# Binding a charged sheet on a RelE/ParE family toxin

This site poses a problem of mixed chemistry. Its exposed β-strands set greasy leucine and isoleucine side chains among arginines and glutamates, with polar loops on either side. Covering the hydrocarbon releases water, but covering a charge can be costly unless the binder supplies a partner for it.

The target is a type II toxin-antitoxin system RelE/ParE family toxin from Gammaproteobacteria, possibly a single domain of it. All structures and binding changes here come from computer prediction, not from experiment.

Target sequence: MPKVIWTRYALRQRDKIDSRYQKAISEKVNELKNWPDVHLDSTKLKGSDSHFRVRVGKYRIIFEVQKGEPVVIEIQEVLRRTDQTYSKH

Starting minibinder, 94 residues: SEEEEKELKEKEKILKKLVKKYGKLVLEGKIKPKDFAKIIAKELNLEIKYVIKWKEPDMDYLFIRQKFSDGSVVRLLKLIKDGKLYYVINAAIR

This is the structural model for those sequences.
């Protein structure tokens, strides 16, 4: 069963968001414990076979899958999309 | 040990100097992320574990992360928030 860990930066990013969205992000991160048997809106990042981005509403979570026993999933970024600029185009 | 602490402090000083010199240039696209990673690897006698670059399609956001054989991580982030440009440059040895 994969082990999920958080970088210091990702924890700080999570702690700064509205509590309503923290729960949704935490639930999505819990789903990663089923990796690779997950149905996620995920994209592999260029430059690495082990880095992924998943969307959670207006947020993007970047994580690394580190092979081993157990598999380690490291949450590296939790980023919020800004709405106002893109809605005009 | 004192010897190990001195070596770590010196390595961290060099790493911070390199990111101060090159980090903004990388985020501006004037230096390729992989070329910056090669500079660090050469100066610190390290192997590059990975270099990732991600530009979020729907955001003014650029993310670069580089990891090295000693656990060092360089994190470069460019974002526009409320019409202002921000650069976040972090380097740490883990």
């Amino acid at each position: 069963m994969p082990k999920v860990i958080w970088t210091r930066y990702a924890l700080r990013q999570r702690d700064k968001i509205d509590s309503r969205y923290q729960k949704a992000i935490s639930e999505k991160v819990n789903e990663l414990k089923n990796w690779p048997d997950v149905h996620l809106d995920s994209t592999k990042l260029k430059g690495s076979d082990s880095h992924f981005r998943v969307r959670v509403g207006k947020y993007r979570i970047i994580f690394e899958v580190q092979k081993g026993e157990p598999v380690v999933i490291e949450i590296q970024e939790v980023l919020r999309r800004t709405d106002q600029t893109y809605s005009k185009h | 040990s004192e010897e190990e602490e001195k070596e770590l402090k010196e390595k961290e000083k060099i790493l911070k100097k390199l990111v101060k010199k090159y980090g903004k240039l990388v985020l501006e696209g004037k230096i390729k992320p992989k070329d910056f990673a090669k500079i660090i690897a050469k100066e610190l006698n390290l192997e590059i574990k990975y270099v990732i670059k991600w530009k979020e399609p729907d955001m003014d956001y650029l993310f670069i992360r580089q990891k090295f054989s000693d656990g060092s991580v360089v994190r470069l982030l460019k974002l526009i928030k409320d019409g202002k440009l921000y650069y976040v440059i972090n380097a740490a040895i883990r």

The binder initially meets the toxin mainly through its own four strands. Each variant is made from, and compared with, the best design so far, called the reference.

## The first strand and the neighboring sheet

With glutamate in place of the binder's Lys53, predicted binding is stronger. The lysine only grazes the target's Lys46, whereas Glu53 forms a hydrogen bond with it, backbone to backbone. The binder also shifts, bringing its Trp54 against the target's Arg60 and Leu79, and its Met59 against Thr82. Since the new bond uses no side-chain atoms, the glutamate probably helps indirectly, perhaps by letting the strand settle beside a positive residue. This variant becomes the reference.

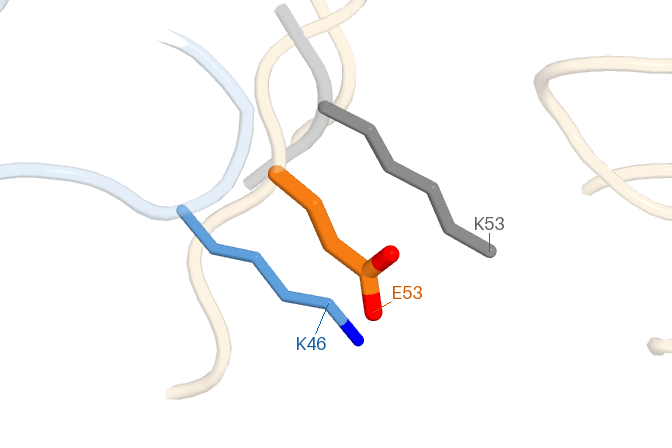
Glutamate (orange) in place of the binder's Lys53 (gray), beside the target's Lys46 (blue). Each close-up shows one of several predicted models, with close polar atoms joined by dashes; the description keeps to bonds found in a majority of the models.

Glutamate in place of Arg65, together with isoleucine in place of Arg94, is predicted to bind much worse. In the reference, the binder's Arg65 lies against the target's Gln76 and Glu77, hydrogen-bonding to the first and forming a salt bridge with the second. Arg94 only brushes the target's Arg8. The variant has no reliable placement. Putting an acid beside Glu77 is the likelier cause, although the two substitutions are not separated.

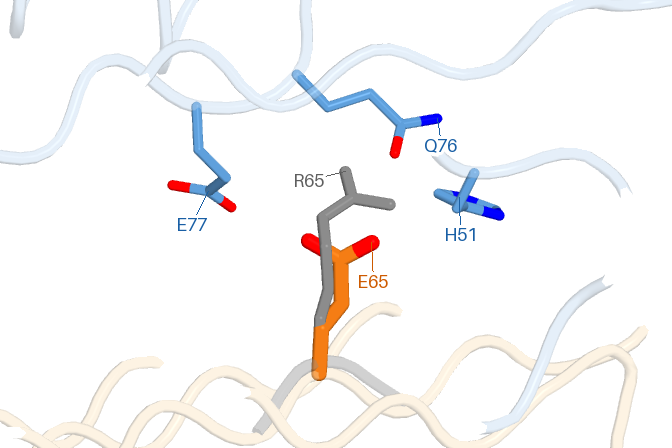
Glutamate in place of Arg65, overlaid on the earlier pose near the target's His51, Gln76 and Glu77.

Arginine in place of Glu53 and valine in place of Met59 make the modelled interaction much weaker, leaving the binder's position uncertain. The arginine restores a positive charge near the target's Lys46, and valine may be too short to reach the target's Arg81 and Thr82 as methionine does. Either could be responsible.

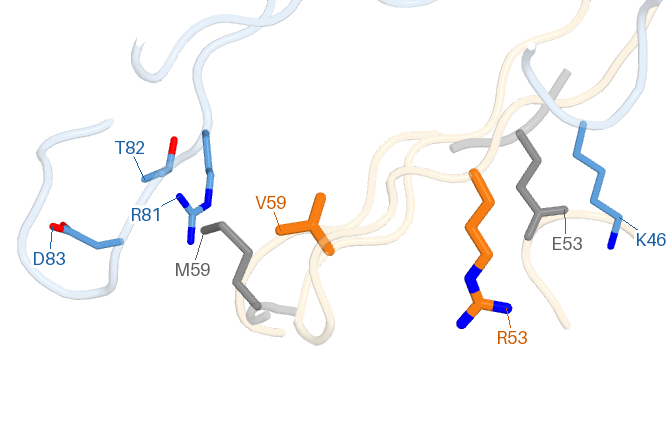
Arginine in place of Glu53 and valine in place of Met59, overlaid on the earlier pose with the target's Lys46, Arg81, Thr82 and Asp83.

Glutamate in place of Trp54 leaves predicted binding about the same. The tryptophan covers the target's Arg53, Arg60, Ile62 and Leu79, while the smaller glutamate touches Leu45 and makes a salt bridge with Arg53. The binder's Met59 and Ile80 also lose contacts with the target's Thr82 and Gln84, respectively. The new charge pair may roughly repay the lost packing. The reference keeps its tryptophan.

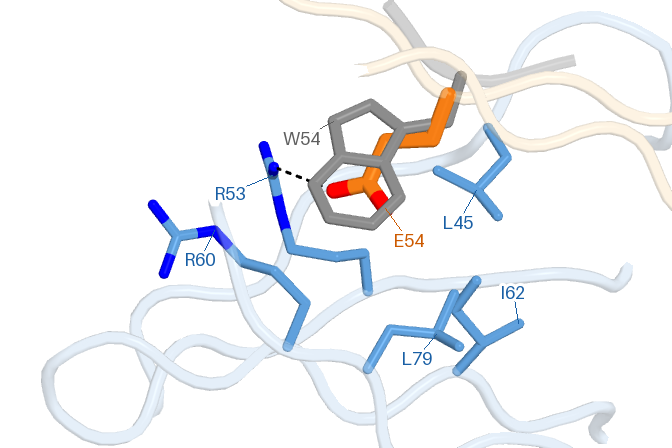
Glutamate in place of Trp54, among the target's Leu45, Arg53, Arg60, Ile62 and Leu79.

The pairing of tryptophan in place of Arg65 and leucine in place of Ile80 is computed to be highly unfavorable. No dependable complex emerges. Tryptophan is bulky and cannot form a salt bridge with the target's Glu77, while leucine reshapes a side chain that rests on the target's Gln84. Their separate effects are unknown.

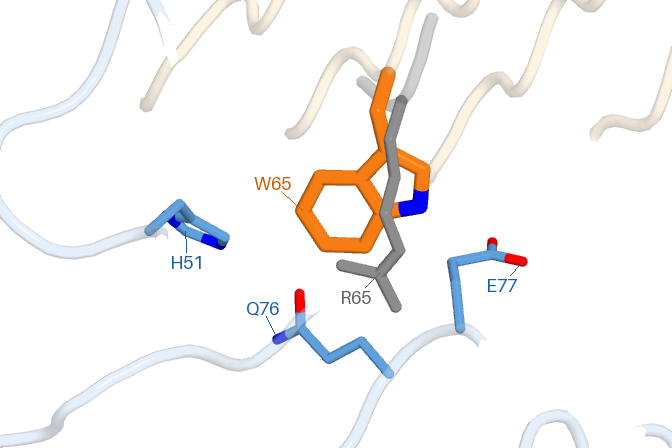
Tryptophan in place of Arg65, near the target's His51, Gln76 and Glu77.

A variant with aspartate in place of Glu53 is expected to be a far weaker binder. The reference's backbone bond to the target's Lys46 gives way to an uncertain arrangement. Both side chains are acidic, so charge alone cannot explain what this position needs. Aspartate is one methylene shorter and generally less comfortable in a β-strand, which may disturb the backbone pairing.

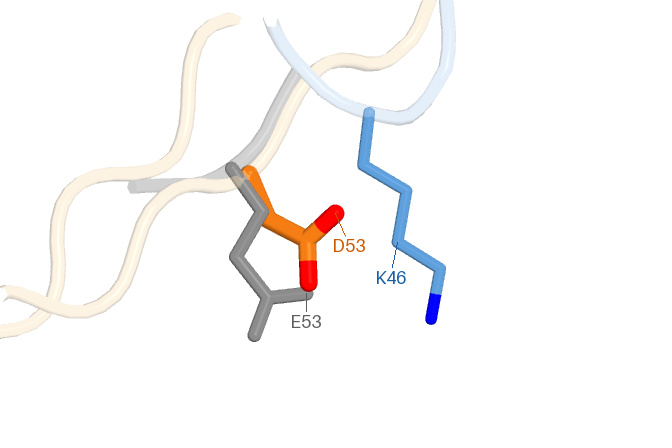
Aspartate in place of Glu53, beside the target's Lys46.

## The middle of the sheet

With serine in place of Arg65, predicted binding is weaker. Serine makes no lasting contact where arginine engages the target's Gln76 and Glu77. The binder moves, and its Ile52, Ile80 and Asn90 lose touch with the target's Ser48, Gln84 and Tyr9, respectively. This single substitution suggests that the long, positive side chain helps hold the whole sheet in position.

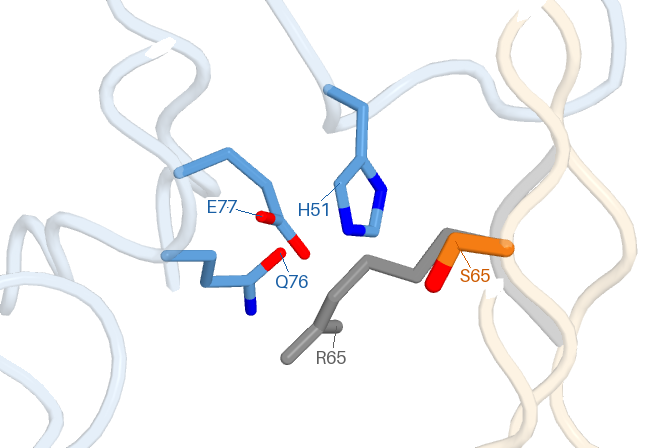
Serine in place of Arg65, near the target's His51, Gln76 and Glu77.

Alanine in place of Phe63, combined with leucine in place of Asp82, is predicted to bind far worse. The binder's Phe63 lies across the target's Ile62, Glu77 and Leu79, whereas its Asp82 hardly meets the target's Gln84. The variant finds no convincing fit. Removing the ring probably leaves a hydrophobic gap, though the leucine may contribute too.

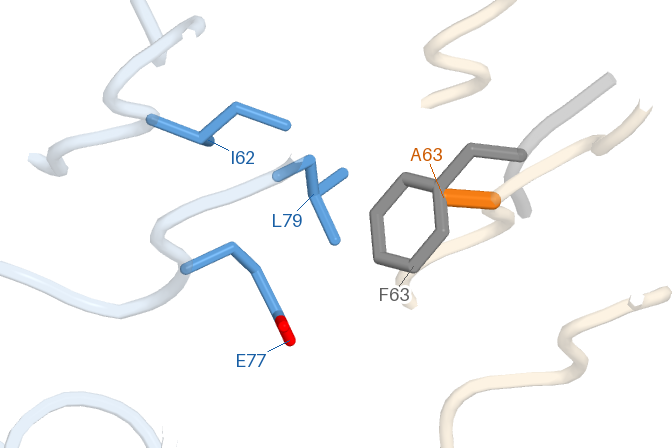
Alanine in place of Phe63, overlaid on the earlier pose with the target's Ile62, Glu77 and Leu79.

With methionine in place of Trp54, the modelled interaction gets stronger. Methionine keeps the contacts with the target's Arg53, Arg60 and Ile62, gives up Leu79 and reaches Leu45. Arginine has a hydrocarbon stem beneath its charged tip, so this patch is greasier than its sequence suggests. A flexible, unbranched chain may follow its contours better than a rigid ring. This variant is the new reference.

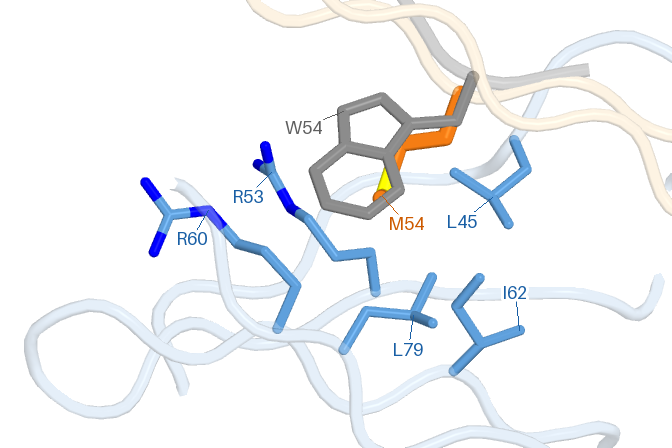
Methionine in place of Trp54, among the target's Leu45, Arg53, Arg60, Ile62 and Leu79.

Serine in place of Ala92 is computed to be roughly neutral. Neither residue, on the binder's fourth strand, stays in contact with the target. Elsewhere the binder's Asp82 comes near the target's similarly charged Asp83, with no evident overall cost. The serine is not carried forward.

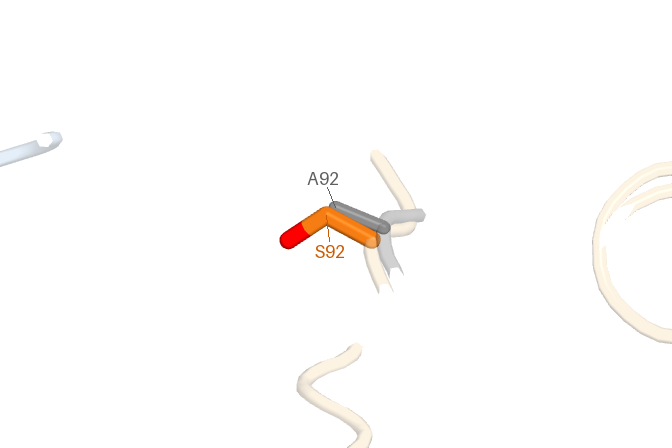
Serine in place of Ala92, with no target residue close enough to be drawn.

Isoleucine in place of Met54 gives a variant expected to be a much weaker binder. Methionine spans the target's Leu45, Arg53, Arg60 and Ile62, but with isoleucine the complex cannot be placed with confidence. Hydrophobicity alone seems insufficient. Isoleucine branches right next to the backbone, unlike tryptophan, glutamate or methionine, and may crowd the site or fall short of it.

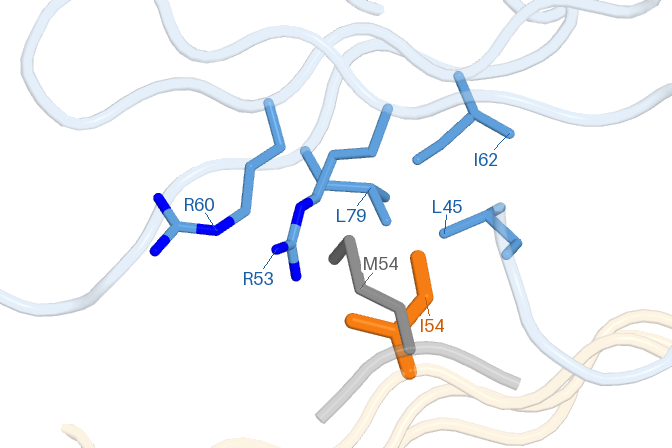
Isoleucine in place of Met54, among the target's Leu45, Arg53, Arg60, Ile62 and Leu79.

Tyrosine in place of Phe63 makes predicted binding much weaker. The ring still meets the target's Ile62, Glu77 and Leu79, and even adds a hydrogen bond to Glu77, while the binder's Tyr61 gains contact with Leu79. However, the binder's Met54 loses its packing against Arg60, as does its Arg65 against Glu77. The hydroxyl may be costly to bury or may displace its neighbors, but the contacts do not fully explain so large a drop.

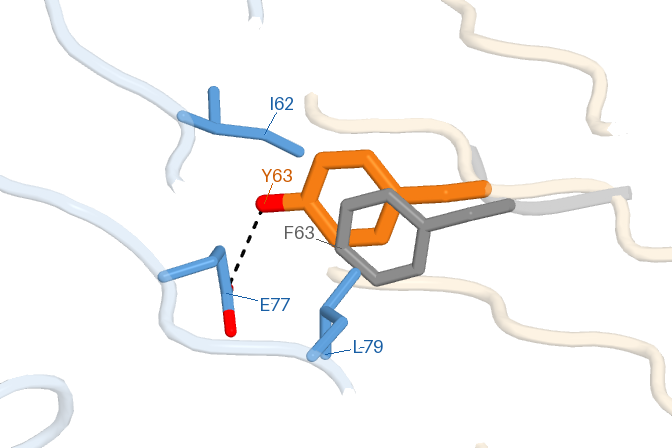
Tyrosine in place of Phe63, against the target's Ile62, Glu77 and Leu79.

A variant with glutamine in place of Arg65 and leucine in place of Tyr87 is predicted to bind worse. Glutamine hydrogen-bonds to the target's Glu77 but lacks arginine's salt bridge, packing and bond to Gln76. Leucine gives up the tyrosine's faint contact with the target's last three residues. The outcome fits a need for arginine's charge and reach, without isolating it.

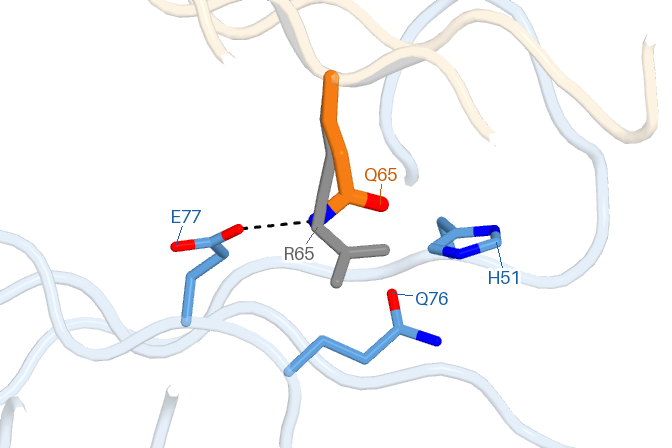
Glutamine in place of Arg65, near the target's His51, Gln76 and Glu77.

With aspartate in place of Phe63 and serine in place of Arg65, the modelled interaction gets far weaker and no trustworthy pose remains. The serine is already predicted to be unfavorable alone, in an earlier reference. Aspartate plausibly adds to the damage by putting a charge where the ring covers the target's Ile62 and Leu79, next to the acidic Glu77.

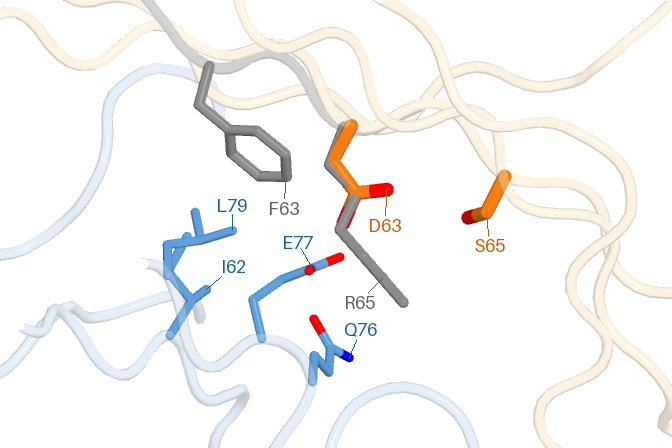
Aspartate in place of Phe63 and serine in place of Arg65, overlaid on the earlier pose with the target's Ile62, Gln76, Glu77 and Leu79.

## The target's Leu79 and the loop beyond it

Glutamine in place of Phe63, along with alanine in place of the binder's own Leu79, is computed to be very unfavorable. The binder's placement again becomes doubtful. One substitution puts a polar amide against the target's Ile62 and Leu79, and the other trims a side chain that leans on the target's Tyr86. Both remove nonpolar surface, and either could account for the result.

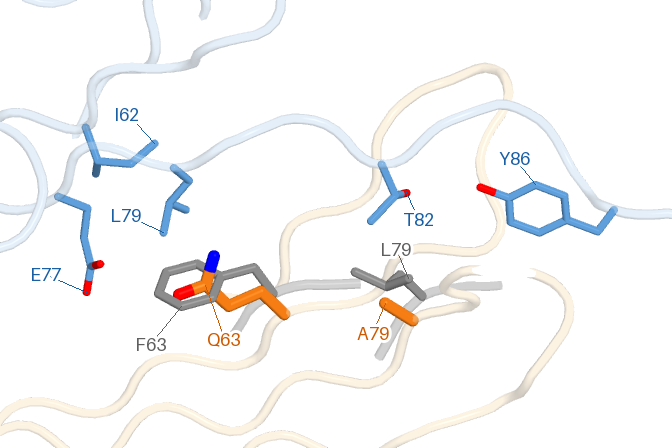
Glutamine in place of Phe63 and alanine in place of Leu79, with the target's Ile62, Glu77, Leu79, Thr82 and Tyr86.

Glutamate in place of Lys81 is predicted to bind worse. The lysine rests against the target's Asp83 and donates a hydrogen bond to its backbone. Glutamate cannot donate that bond and touches Thr82 instead, perhaps repelled by the aspartate. A salt bridge between the binder's Asp58 and the target's Arg81 also disappears. Lys81 stays.

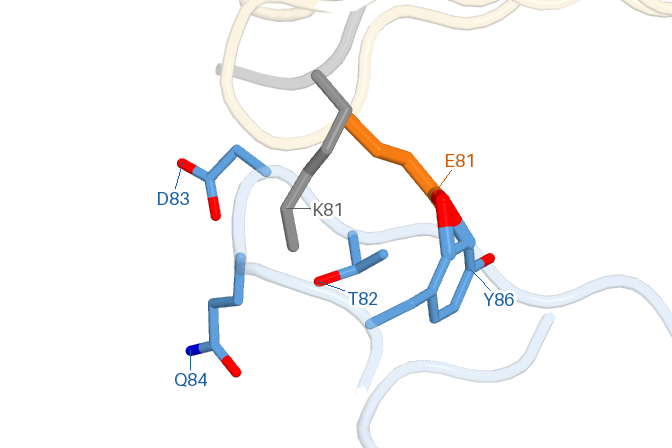
Glutamate in place of Lys81, near the target's Thr82, Asp83, Gln84 and Tyr86.

With arginine in place of Glu10 and phenylalanine in place of Tyr61, predicted binding is stronger. Position 10, in the binder's first helix, has no persistent target contact with either residue. Tyr61 touches the target's Arg81, and Phe61 reaches Leu79 as well, although the binder loses the contacts of its Asp58 with Arg81 and its Met59 with Thr82. Dropping the hydroxyl may let the ring sit closer to the leucine, but an indirect effect of Arg10 cannot be excluded. Both substitutions are kept.

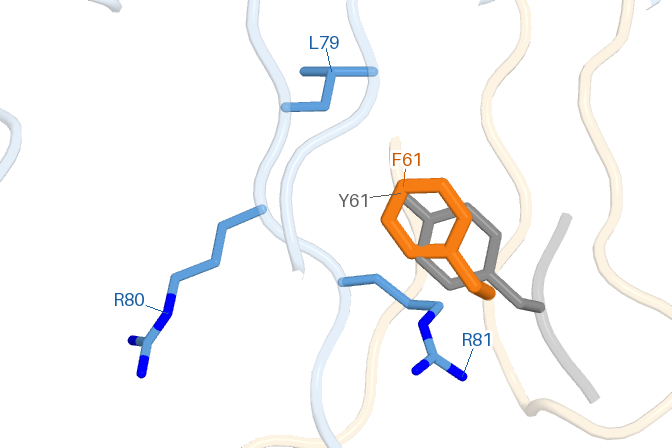
Phenylalanine in place of Tyr61, beside the target's Leu79, Arg80 and Arg81.

## The whole interface

That variant is the best design overall, carrying Arg10, Glu53, Met54 and Phe61. It is predicted to bind far better than the starting design, and its interface is modelled with confidence.

Final sequence: SEEEEKELKRKEKILKKLVKKYGKLVLEGKIKPKDFAKIIAKELNLEIKYVIEMKEPDMDFLFIRQKFSDGSVVRLLKLIKDGKLYYVINAAIR

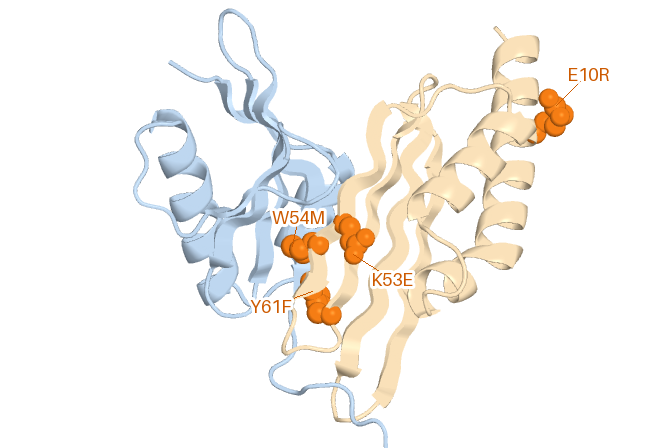
The final complex, with the target pale blue, the binder pale orange and the side chains that differ from the start as orange spheres.

The predictions favor a binder with a nonpolar center and well-matched polar edges. In the center, they favor phenylalanine at binder position 63 over the target's Ile62 and Leu79, and flexible methionine at 54 across Leu45, Ile62 and the stems of Arg53 and Arg60. Phenylalanine at 61 fits beside Leu79 and Arg81, though its benefit is not isolated.

At the edges, they favor glutamate at binder position 53, whose backbone pairs with the target's Lys46, arginine at 65 for Gln76 and Glu77, and lysine at 81 near Asp83. The final model also has salt bridges from the binder's Glu56 to the target's Arg60 and Arg81, and from its Arg75 to Glu77, though no variant tests these.

The predictions argue against aspartate at 53, isoleucine at 54, an added hydroxyl at 63, serine at 65 and glutamate at 81. Paired substitutions also caution against small or polar residues at 63 and against any loss of the positive charge at 65.